The target was the bacterial arginine repressor.

Target sequence: MEEHTRLRKNERQQHVLNIVSAGNVGSQDQIVEMLAKHGFAATQASVSRDLDELEITKVNGRYVRVANAAAGMPYGNIFIGTAGDSLTVVKCGAGLASALAVKIDAANLDGIVGTIAGDDTIFIAVTGKSVQKRVNRGLRELFDV

Starting binder sequence: SDEEKERRRKREEFRKKLRKELAKAMDEIKDLIRQQKNLSEEEKEERIKRLDENLEKRAEKFIEKAVSQV

A model of the two together, with the target as the first chain:
């Protein structure tokens, strides 16, 4: 009996995570509606508690998970790589590259000579391989990845 | 001056290298899009078109800005 109740709460909270991750909701009422479609009768108060327990907050009209989801970042999963010796590549969630590039520029990492952001990809120009390694280390530190 | 000639030569070398590596990176991204099993051929073409429009039009400005820092 108690185990069934805990499993239902866990399953509800998993659905809250899935709903938020899909990015199609901007209010707790919309989360309540989506939960009802999956068979969970929930109130706005219970959704509010679920968001608190899951450490989900609202940033720029979108729900994001603060703690450790993709290094606790509103940029989706961040990947840092290379393209040749003169480009660092940063991958992120779709549509988030411009916001991420602003954060990278604000960090003022030594050795970056240019930045261009697409939709989910940022290219960072560096003058050579040793600078690239230093920049990549700095980016991994900045984003805890 | 000899110093100005050397700086210009280094900038031109960096410009060529950066342009080549960026073009290769963009081609690799296009290939990854073409390999997506969950996208229709129309969706693949649209994403490649957006990549071309978003990055290729801005690529020369990005390259020249980076070169100016060298």
């Amino acid at each position: 009996m108690e185990e069934h109740t805990r499993l239902r709460k866990n399953e509800r909270q998993q659905h809250v995570l899935n709903i938020v991750s899909a990015g199609n909701v901007g209010s707790q009422d919309q989360i309540v509606e989506m939960l009802a479609k999956h068979g969970f009768a929930a109130t706005q108060a219970s959704v509010s508690r679920d968001l608190d327990e899951l450490e989900i907050t609202k940033v720029n009209g979108r729900y994001v998970r603060v703690a450790n989801a993709a290094a606790g970042m509103p940029y989706g999963n961040i990947f840092i790589g290379t393209a040749g010796d003169s480009l660092t590549v940063v991958k992120c969630g779709a549509g988030l590259a411009s916001a991420l590039a602003v954060k990278i520029d604000a960090a003022n990492l030594d050795g970056i000579v240019g930045t261009i952001a697409g939709d989910d990809t940022i290219f960072i120009a560096v003058t050579g391989k040793s600078v690239q390694k230093r920049v990549n280390r700095g980016l991994r530190e900045l984003f805890d990845v | 001056s000899d110093e100005e000639k050397e700086r210009r030569r280094k900038r031109e070398e960096f410009r060529k290298k950066l342009r080549k590596e960026l073009a290769k990176a963009m081609d690799e991204i296009k290939d990854l899009i073409r390999q997506q099993k969950n996208l229709s051929e129309e969706e693949k073409e649209e994403r490649i078109k957006r990549l071309d429009e978003n990055l290729e039009k801005r690529a020369e400005k990005f390259i020249e800005k980076a070169v100016s820092q060298v």

The structures and binding effects described here, however plausible, were computed and not measured.

## Variant 1: E21D/R50D/R58L/V70G

In the starting binder, E21 of the first helix hydrogen-bonded to the target loop at D85 and S86. On the second helix, R50 formed a salt bridge with target D119, and R58 lay against I116 and bonded to the A117 backbone. The terminal V70 grazed target T127. If E21D/R50D/R58L/V70G were made, binding would probably be severely compromised.

The pose shifted, and although D21 retained the loop bonds, the salt bridge and the bond to A117 disappeared. Placing an aspartate near the acidic D119 was a plausible cause, though it was not tested alone. The starting binder remained the working design.

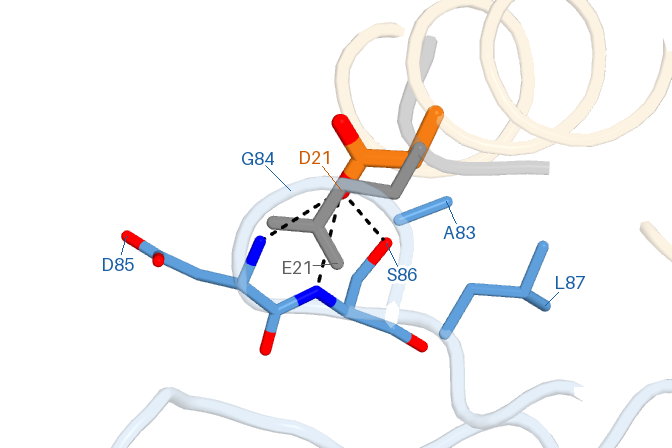
E21D beside target residues A83 to L87, with the old side chain in gray, the new one in orange and the target's residues in blue. Dashes in these pictures mark polar contacts in a single prediction; the discussion ignores those that don't recur across predictions.

## Variant 2: L22V

Binder L22, in the first helix, rested on L87 and F123, two hydrophobic residues of the target's strands. For this binder, L22V was predicted to help binding.

Valine kept both partners. The neighbouring E21 gained contact with target A83 and S86 and exchanged its hydrogen bond to the S86 side chain for one to the L87 backbone. The smaller residue may have let the helix settle more closely against the loop. L22V entered the working design.

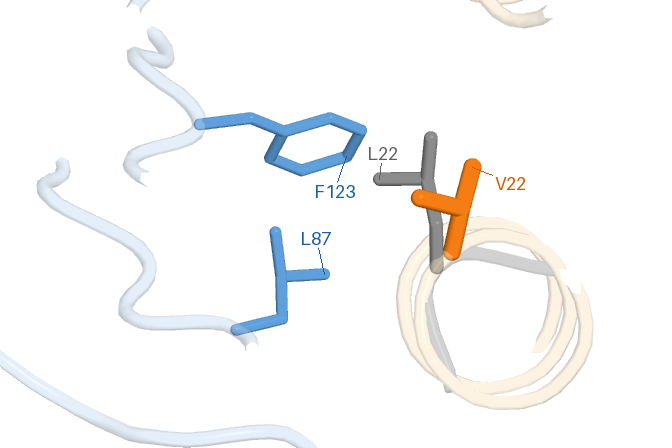
L22V with target L87 and F123.

## Variant 3: F14Q/I29W/R58V/Q69L

Binder F14 lay on target V113 and V126, while I29 only brushed K91, T121 and F123. R58 contacted target I116 and A117, and Q69 touched V113. With F14Q/I29W/R58V/Q69L, the binder was expected to bind far worse.

No reliable pose emerged, so the new contacts were unknown. Loss of an aromatic contact or crowding by tryptophan could have contributed, and the mutations were discarded.

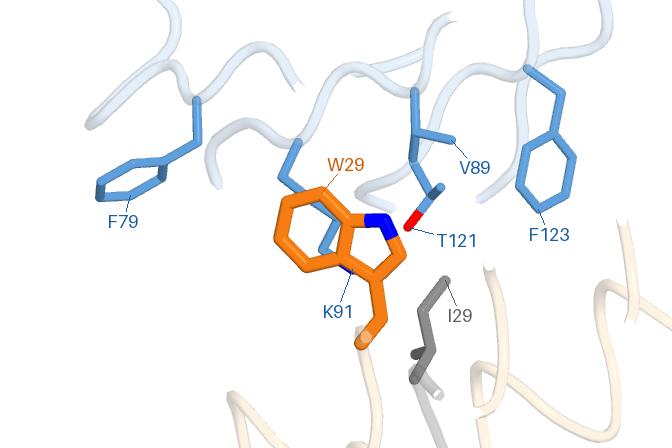
I29W with target F79, V89, K91, T121 and F123.

## Variant 4: R50K

Binder R50 lay against target D119 and paired with its charge. If R50K were made, binding would probably be essentially untouched.

Lysine made only marginal contact with D119, which suggested that the salt bridge itself contributed little, at least while the position stayed positive. The working design retained arginine.

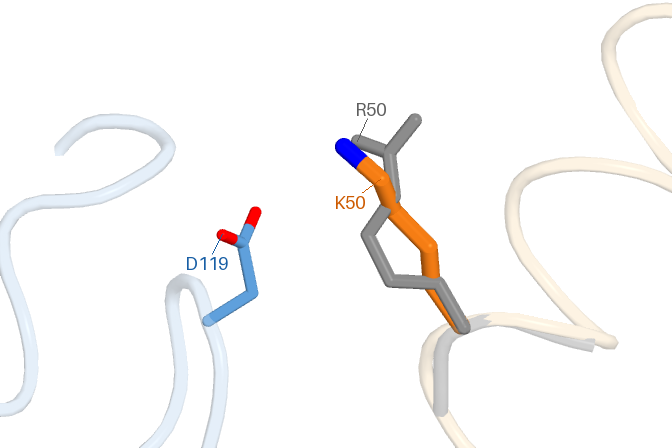
R50K with target D119.

## Variant 5: K37E/K65W/Q69F/V70Q

The binder's loop residue K37 grazed the target's own K37. Near the binder's C-terminus, Q69 rested on target V113, while K65 and V70 lightly touched V113 and T127, respectively. For this binder, K37E/K65W/Q69F/V70Q was predicted to hinder binding greatly.

The complex could not be modelled with confidence. Two large aromatic residues near target V113 may have been difficult to accommodate, but there were no contacts to support this inference. None of the mutations was kept.

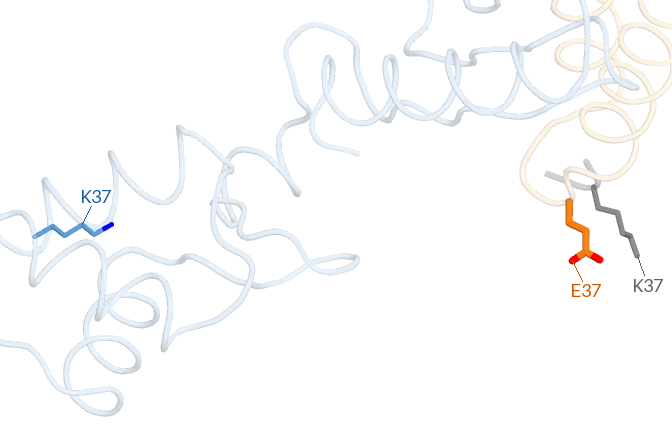
Binder mutation K37E with target K37.

## Variant 6: V22E/Q69F

Binder V22 sat on the hydrophobic pair of target L87 and F123, and Q69 on V113. Once V22E/Q69F was introduced, the binder was expected to bind much more weakly.

E22 touched F123 but lost L87, whereas F69 still reached V113. The likelier cause was the cost of stripping water from a carboxylate on a nonpolar surface, although Q69F, shared with the previous variant, could not be excluded. The working design was unchanged.

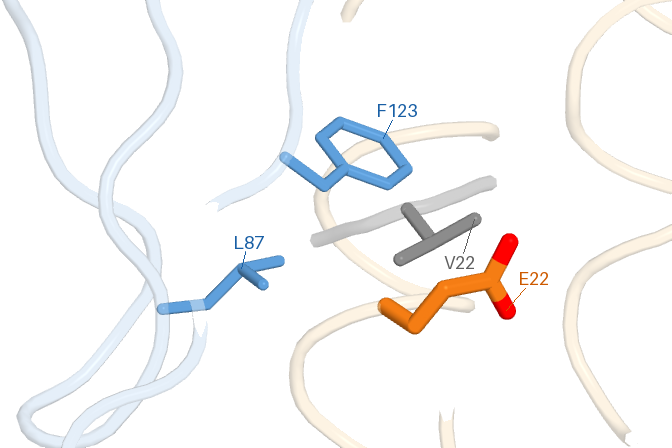
V22E with target L87 and F123.

## Variant 7: E21H/F62L

Binder E21 accepted hydrogen bonds from the target backbone at D85, S86 and L87. F62, in the second helix, spread across target L87, G114, T115, I116, F123 and A125. If E21H/F62L were made, binding would probably be badly compromised.

H21 bonded to the S86 side chain but lost the backbone bonds, and L62 no longer reached L87. A new salt bridge between binder K17 and target D85 evidently did not compensate. Histidine probably substituted poorly for a carboxylate facing backbone amides, though the smaller residue at 62 may also have mattered. Both mutations were rejected.

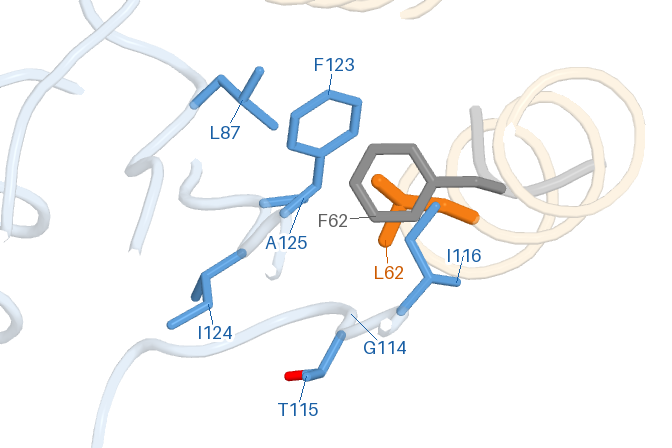
F62L with target L87, G114 to I116 and F123 to A125.

## Variant 8: N54T/K65Y

On the binder's second helix, N54 lay against target G118, and K65 just reached V113. For this binder, N54T/K65Y was predicted to favor binding.

T54 preserved the contact with G118, and Y65 came to rest on target G114. Glycine leaves the backbone exposed, offering a surface that a flat ring can cover, but the gain could not be assigned to either mutation. Both joined the working design.

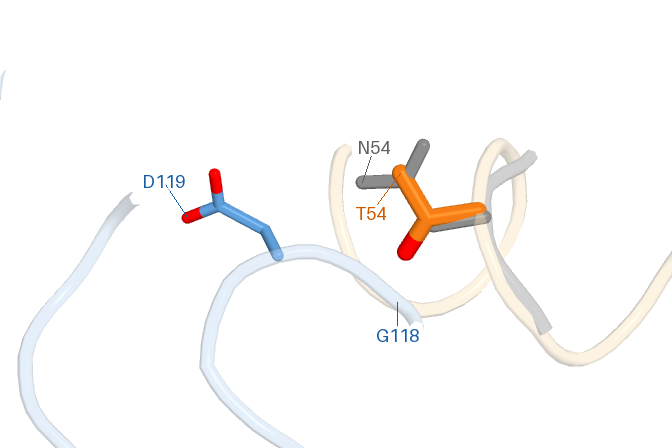
N54T with target G118 and D119.

## Variant 9: E3P/Y65R

Binder E3, near the N-terminus, had no persistent contact with the target, while Y65 covered target G114. Carrying E3P/Y65R, the binder was expected to bind about equally well.

P3 remained away from the interface, and R65 only grazed target V113. The ring on G114 therefore appeared dispensable, which cautioned against crediting tyrosine alone for the preceding gain. Neither mutation was adopted.

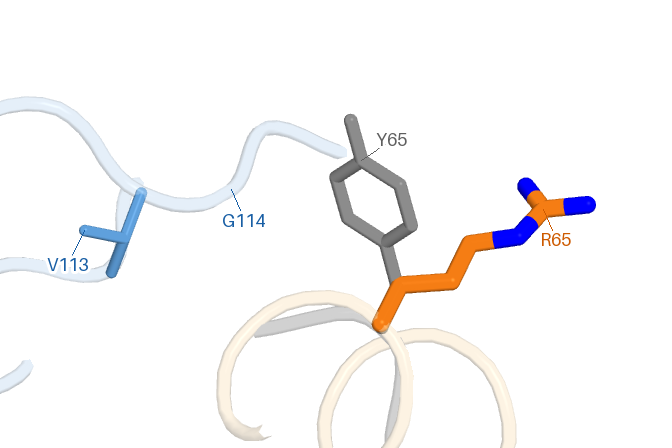
Y65R with target V113 and G114.

## Variant 10: E21D/T54N/Y65K/V70I

Binder E21 bonded to the target backbone from D85 to L87, T54 and Y65 covered G118 and G114, and V70 brushed T127. If E21D/T54N/Y65K/V70I were made, binding would probably be little altered.

D21 lost L87 but bonded to the D85 and S86 backbone and the S86 side chain, so the shorter acid seemed adequate. N54 still met G118, while K65 and I70 made only glancing contacts. Either the reversions at 54 and 65 cost little or the other mutations offset them. The working design stood.

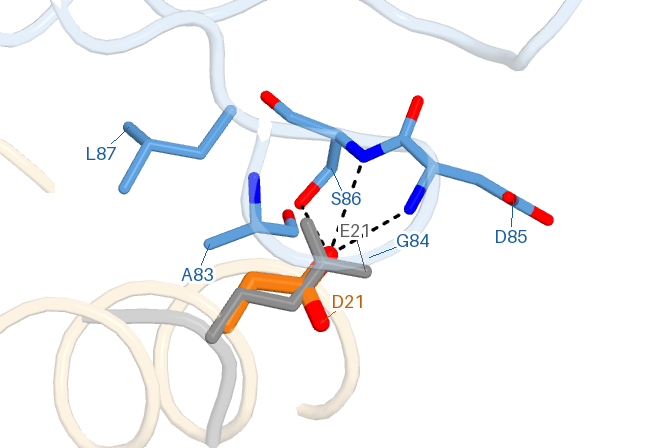
E21D with target A83, G84, D85, S86 and L87.

## Variant 11: F14L/E21D/I29L/L32E

Along the binder's first helix, F14 lay on target V113 and V126, and E21 held the loop around S86. I29 skimmed target V89, K91, T121 and F123, and L32 had no stable partner. For this binder, F14L/E21D/I29L/L32E was predicted to improve binding.

L14 moved onto target T127, and D21 bonded to D85 and S86 as in the previous variant. L29 packed against K91 and F123, and E32 formed a salt bridge with K91. Firmer packing and charge pairing at this end of the helix offered possible explanations, although no mutation was isolated. All four were carried into the working design.

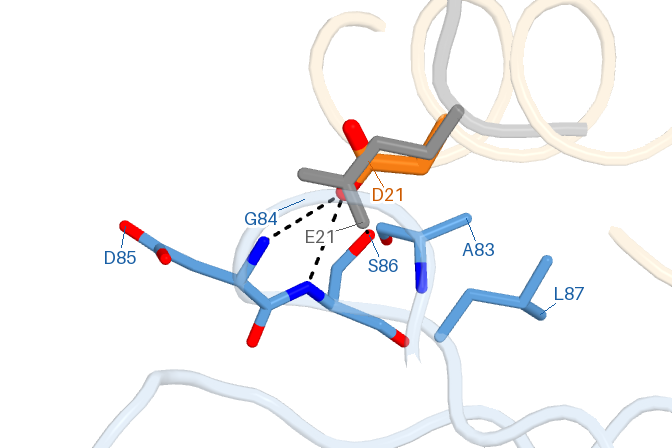
E21D at the target segment from A83 to L87.

## Variant 12: L14I/K17D/K24R/L55V

Binder L14 rested on target T127, K17 lightly touched S86 and T127, and K24 grazed G84. L55, in the second helix, contacted target I116, G118, T121 and F123. With L14I/K17D/K24R/L55V, the binder was expected to bind less well.

I14 and R24 kept their predecessors' contacts, and D17 still brushed S86, but V55 retained only F123. Valine was probably too short to fill this site, although an added negative charge near target D85 may have contributed. The variant was set aside.

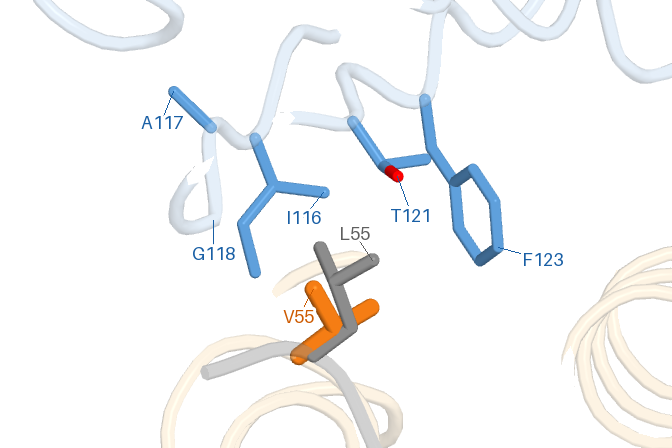
L55V with target I116, A117, G118, T121 and F123.

## Variant 13: E32A

Binder E32 formed the salt bridge with target K91. If E32A were made, binding would probably be largely unaffected.

Alanine made no lasting contact. The bridge thus seemed to add little, as is common for ion pairs exposed to water, and the gain in variant 11 more likely arose from its other mutations or from removing leucine here. E32 stayed in the working design.

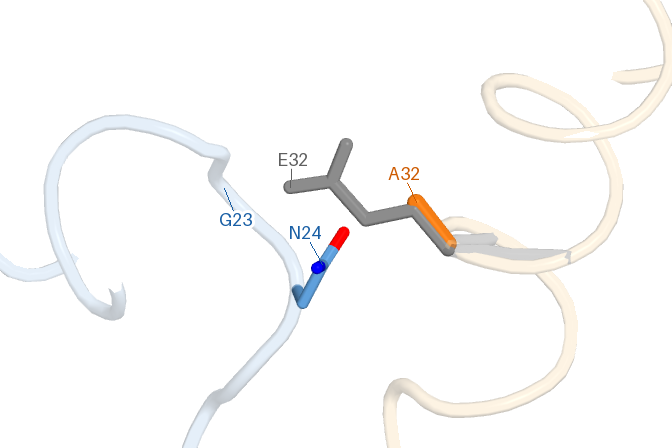
E32A with target G23 and N24.

## Variant 14: E32L/L51Y/L55Q/R58V

Binder E32 paired with target K91, and L51 brushed D120 and T121. L55 filled the site between target I116 and F123, beside the contacts of R58 with I116 and A117. For this binder, E32L/L51Y/L55Q/R58V was predicted to impair binding severely.

No dependable pose was obtained. A polar glutamine in the hydrophobic site at 55 was a reasonable suspect, consistent with variant 12, though the tyrosine or a helix-weakening valine could also have been responsible. The mutations were dropped.

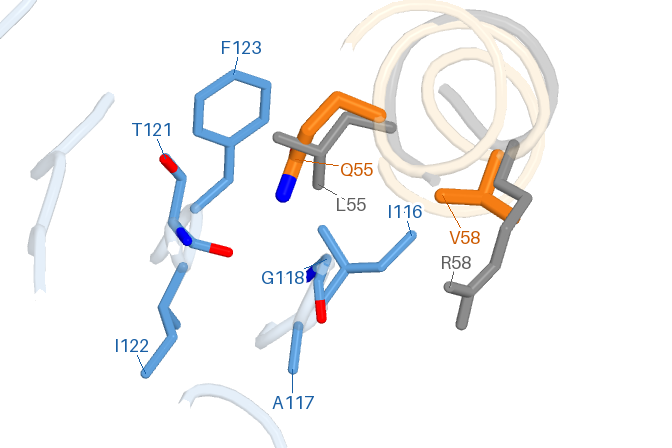
L55Q and R58V, laid onto the working design's pose, with target I116 to G118 and T121 to F123.

## Variant 15: D21F/R47S

Binder D21 hydrogen-bonded to target D85 and S86, while R47, in the second helix, made slight contact with D120. After D21F/R47S, the binder was expected to bind far more weakly.

F21 lay against target A83, G84, S86 and L87 without forming hydrogen bonds, and S47 lost touch with the target. As in variant 7, a salt bridge from binder K17 to target D85 appeared without rescuing the design. The loop probably needed a hydrogen-bond acceptor more than added packing, although R47S was not tested separately. The working design was retained.

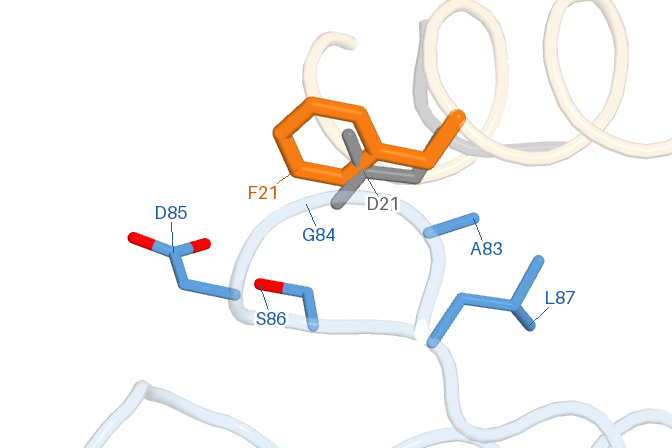
D21F with target residues A83 to L87.

## Variant 16: Q36N/R58G

The binder's loop residue Q36 had no steady partner, while R58 lay on target I116 and bonded to the A117 backbone. If Q36N/R58G were made, binding would probably be much the same.

N36 stayed clear of the target, and G58 scarcely reached I116. The arginine's contacts therefore seemed nonessential, and their loss alone was unlikely to explain variants 1, 3 and 14. Neither mutation was carried forward.

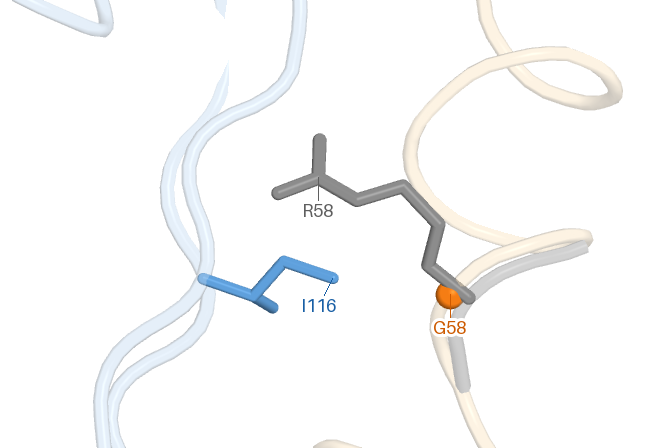
R58G with target I116.

## Variant 17: K17R

Binder K17 made only light contact with target S86 and T127. For this binder, K17R was predicted to be roughly binding-neutral.

R17 added a hydrogen bond to the T127 backbone, but such a peripheral bond may merely have replaced one to water. Lysine was kept.

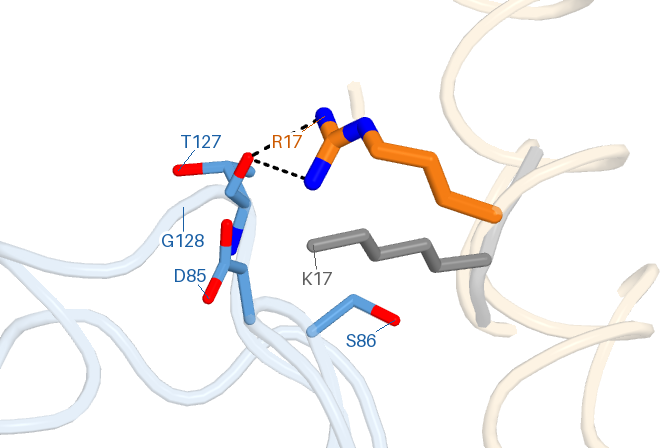
K17R with target D85, S86, T127 and G128.

## The resulting design and the target's preferences

The best design overall was variant 11, which differed from the start by F14L/E21D/L22V/I29L/L32E/N54T/K65Y. It had a confidently modelled interface and was predicted to bind far better than the starting binder.

Final binder sequence: SDEEKERRRKREELRKKLRKDVAKAMDELKDEIRQQKNLSEEEKEERIKRLDETLEKRAEKFIEYAVSQV

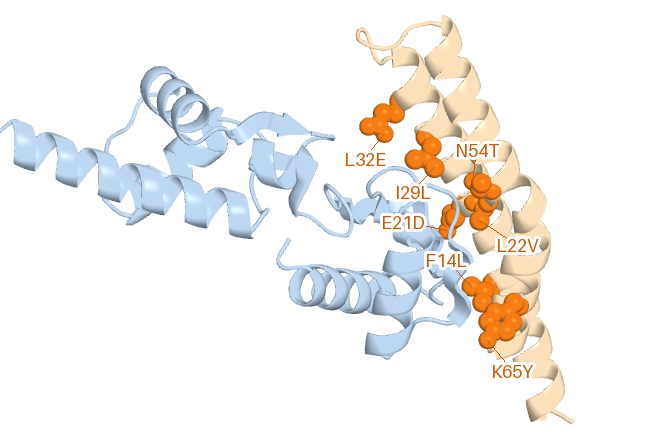
The final complex, with the target in pale blue, the binder in pale orange and side chains that differ from the start as orange spheres.

The predictions favored two helices presenting nonpolar side chains to the target's strands around L87, I116 and F123. This surface was best served by valine at binder position 22, leucine at 55 and phenylalanine at 62, supported by L18, A25, M26 and L29. Beside it, the target loop at D85 and S86 favored a carboxylate at binder position 21, either aspartate or glutamate. Only the preference for valine over leucine at 22 was isolated by a single mutation; the others were inferred from combinations or modelled contacts.

The polar periphery was more tolerant, since the salt bridges from binder positions 32 and 50 and the backbone bond from 58 could each be lost at little predicted cost. The predictions argued against charged or polar residues at 22 and 55, smaller side chains at 55 and 62, and a ring in place of the acid at 21. More tentatively, they disfavored an acid at 50, facing target D119, and bulky hydrophobic replacements at 69.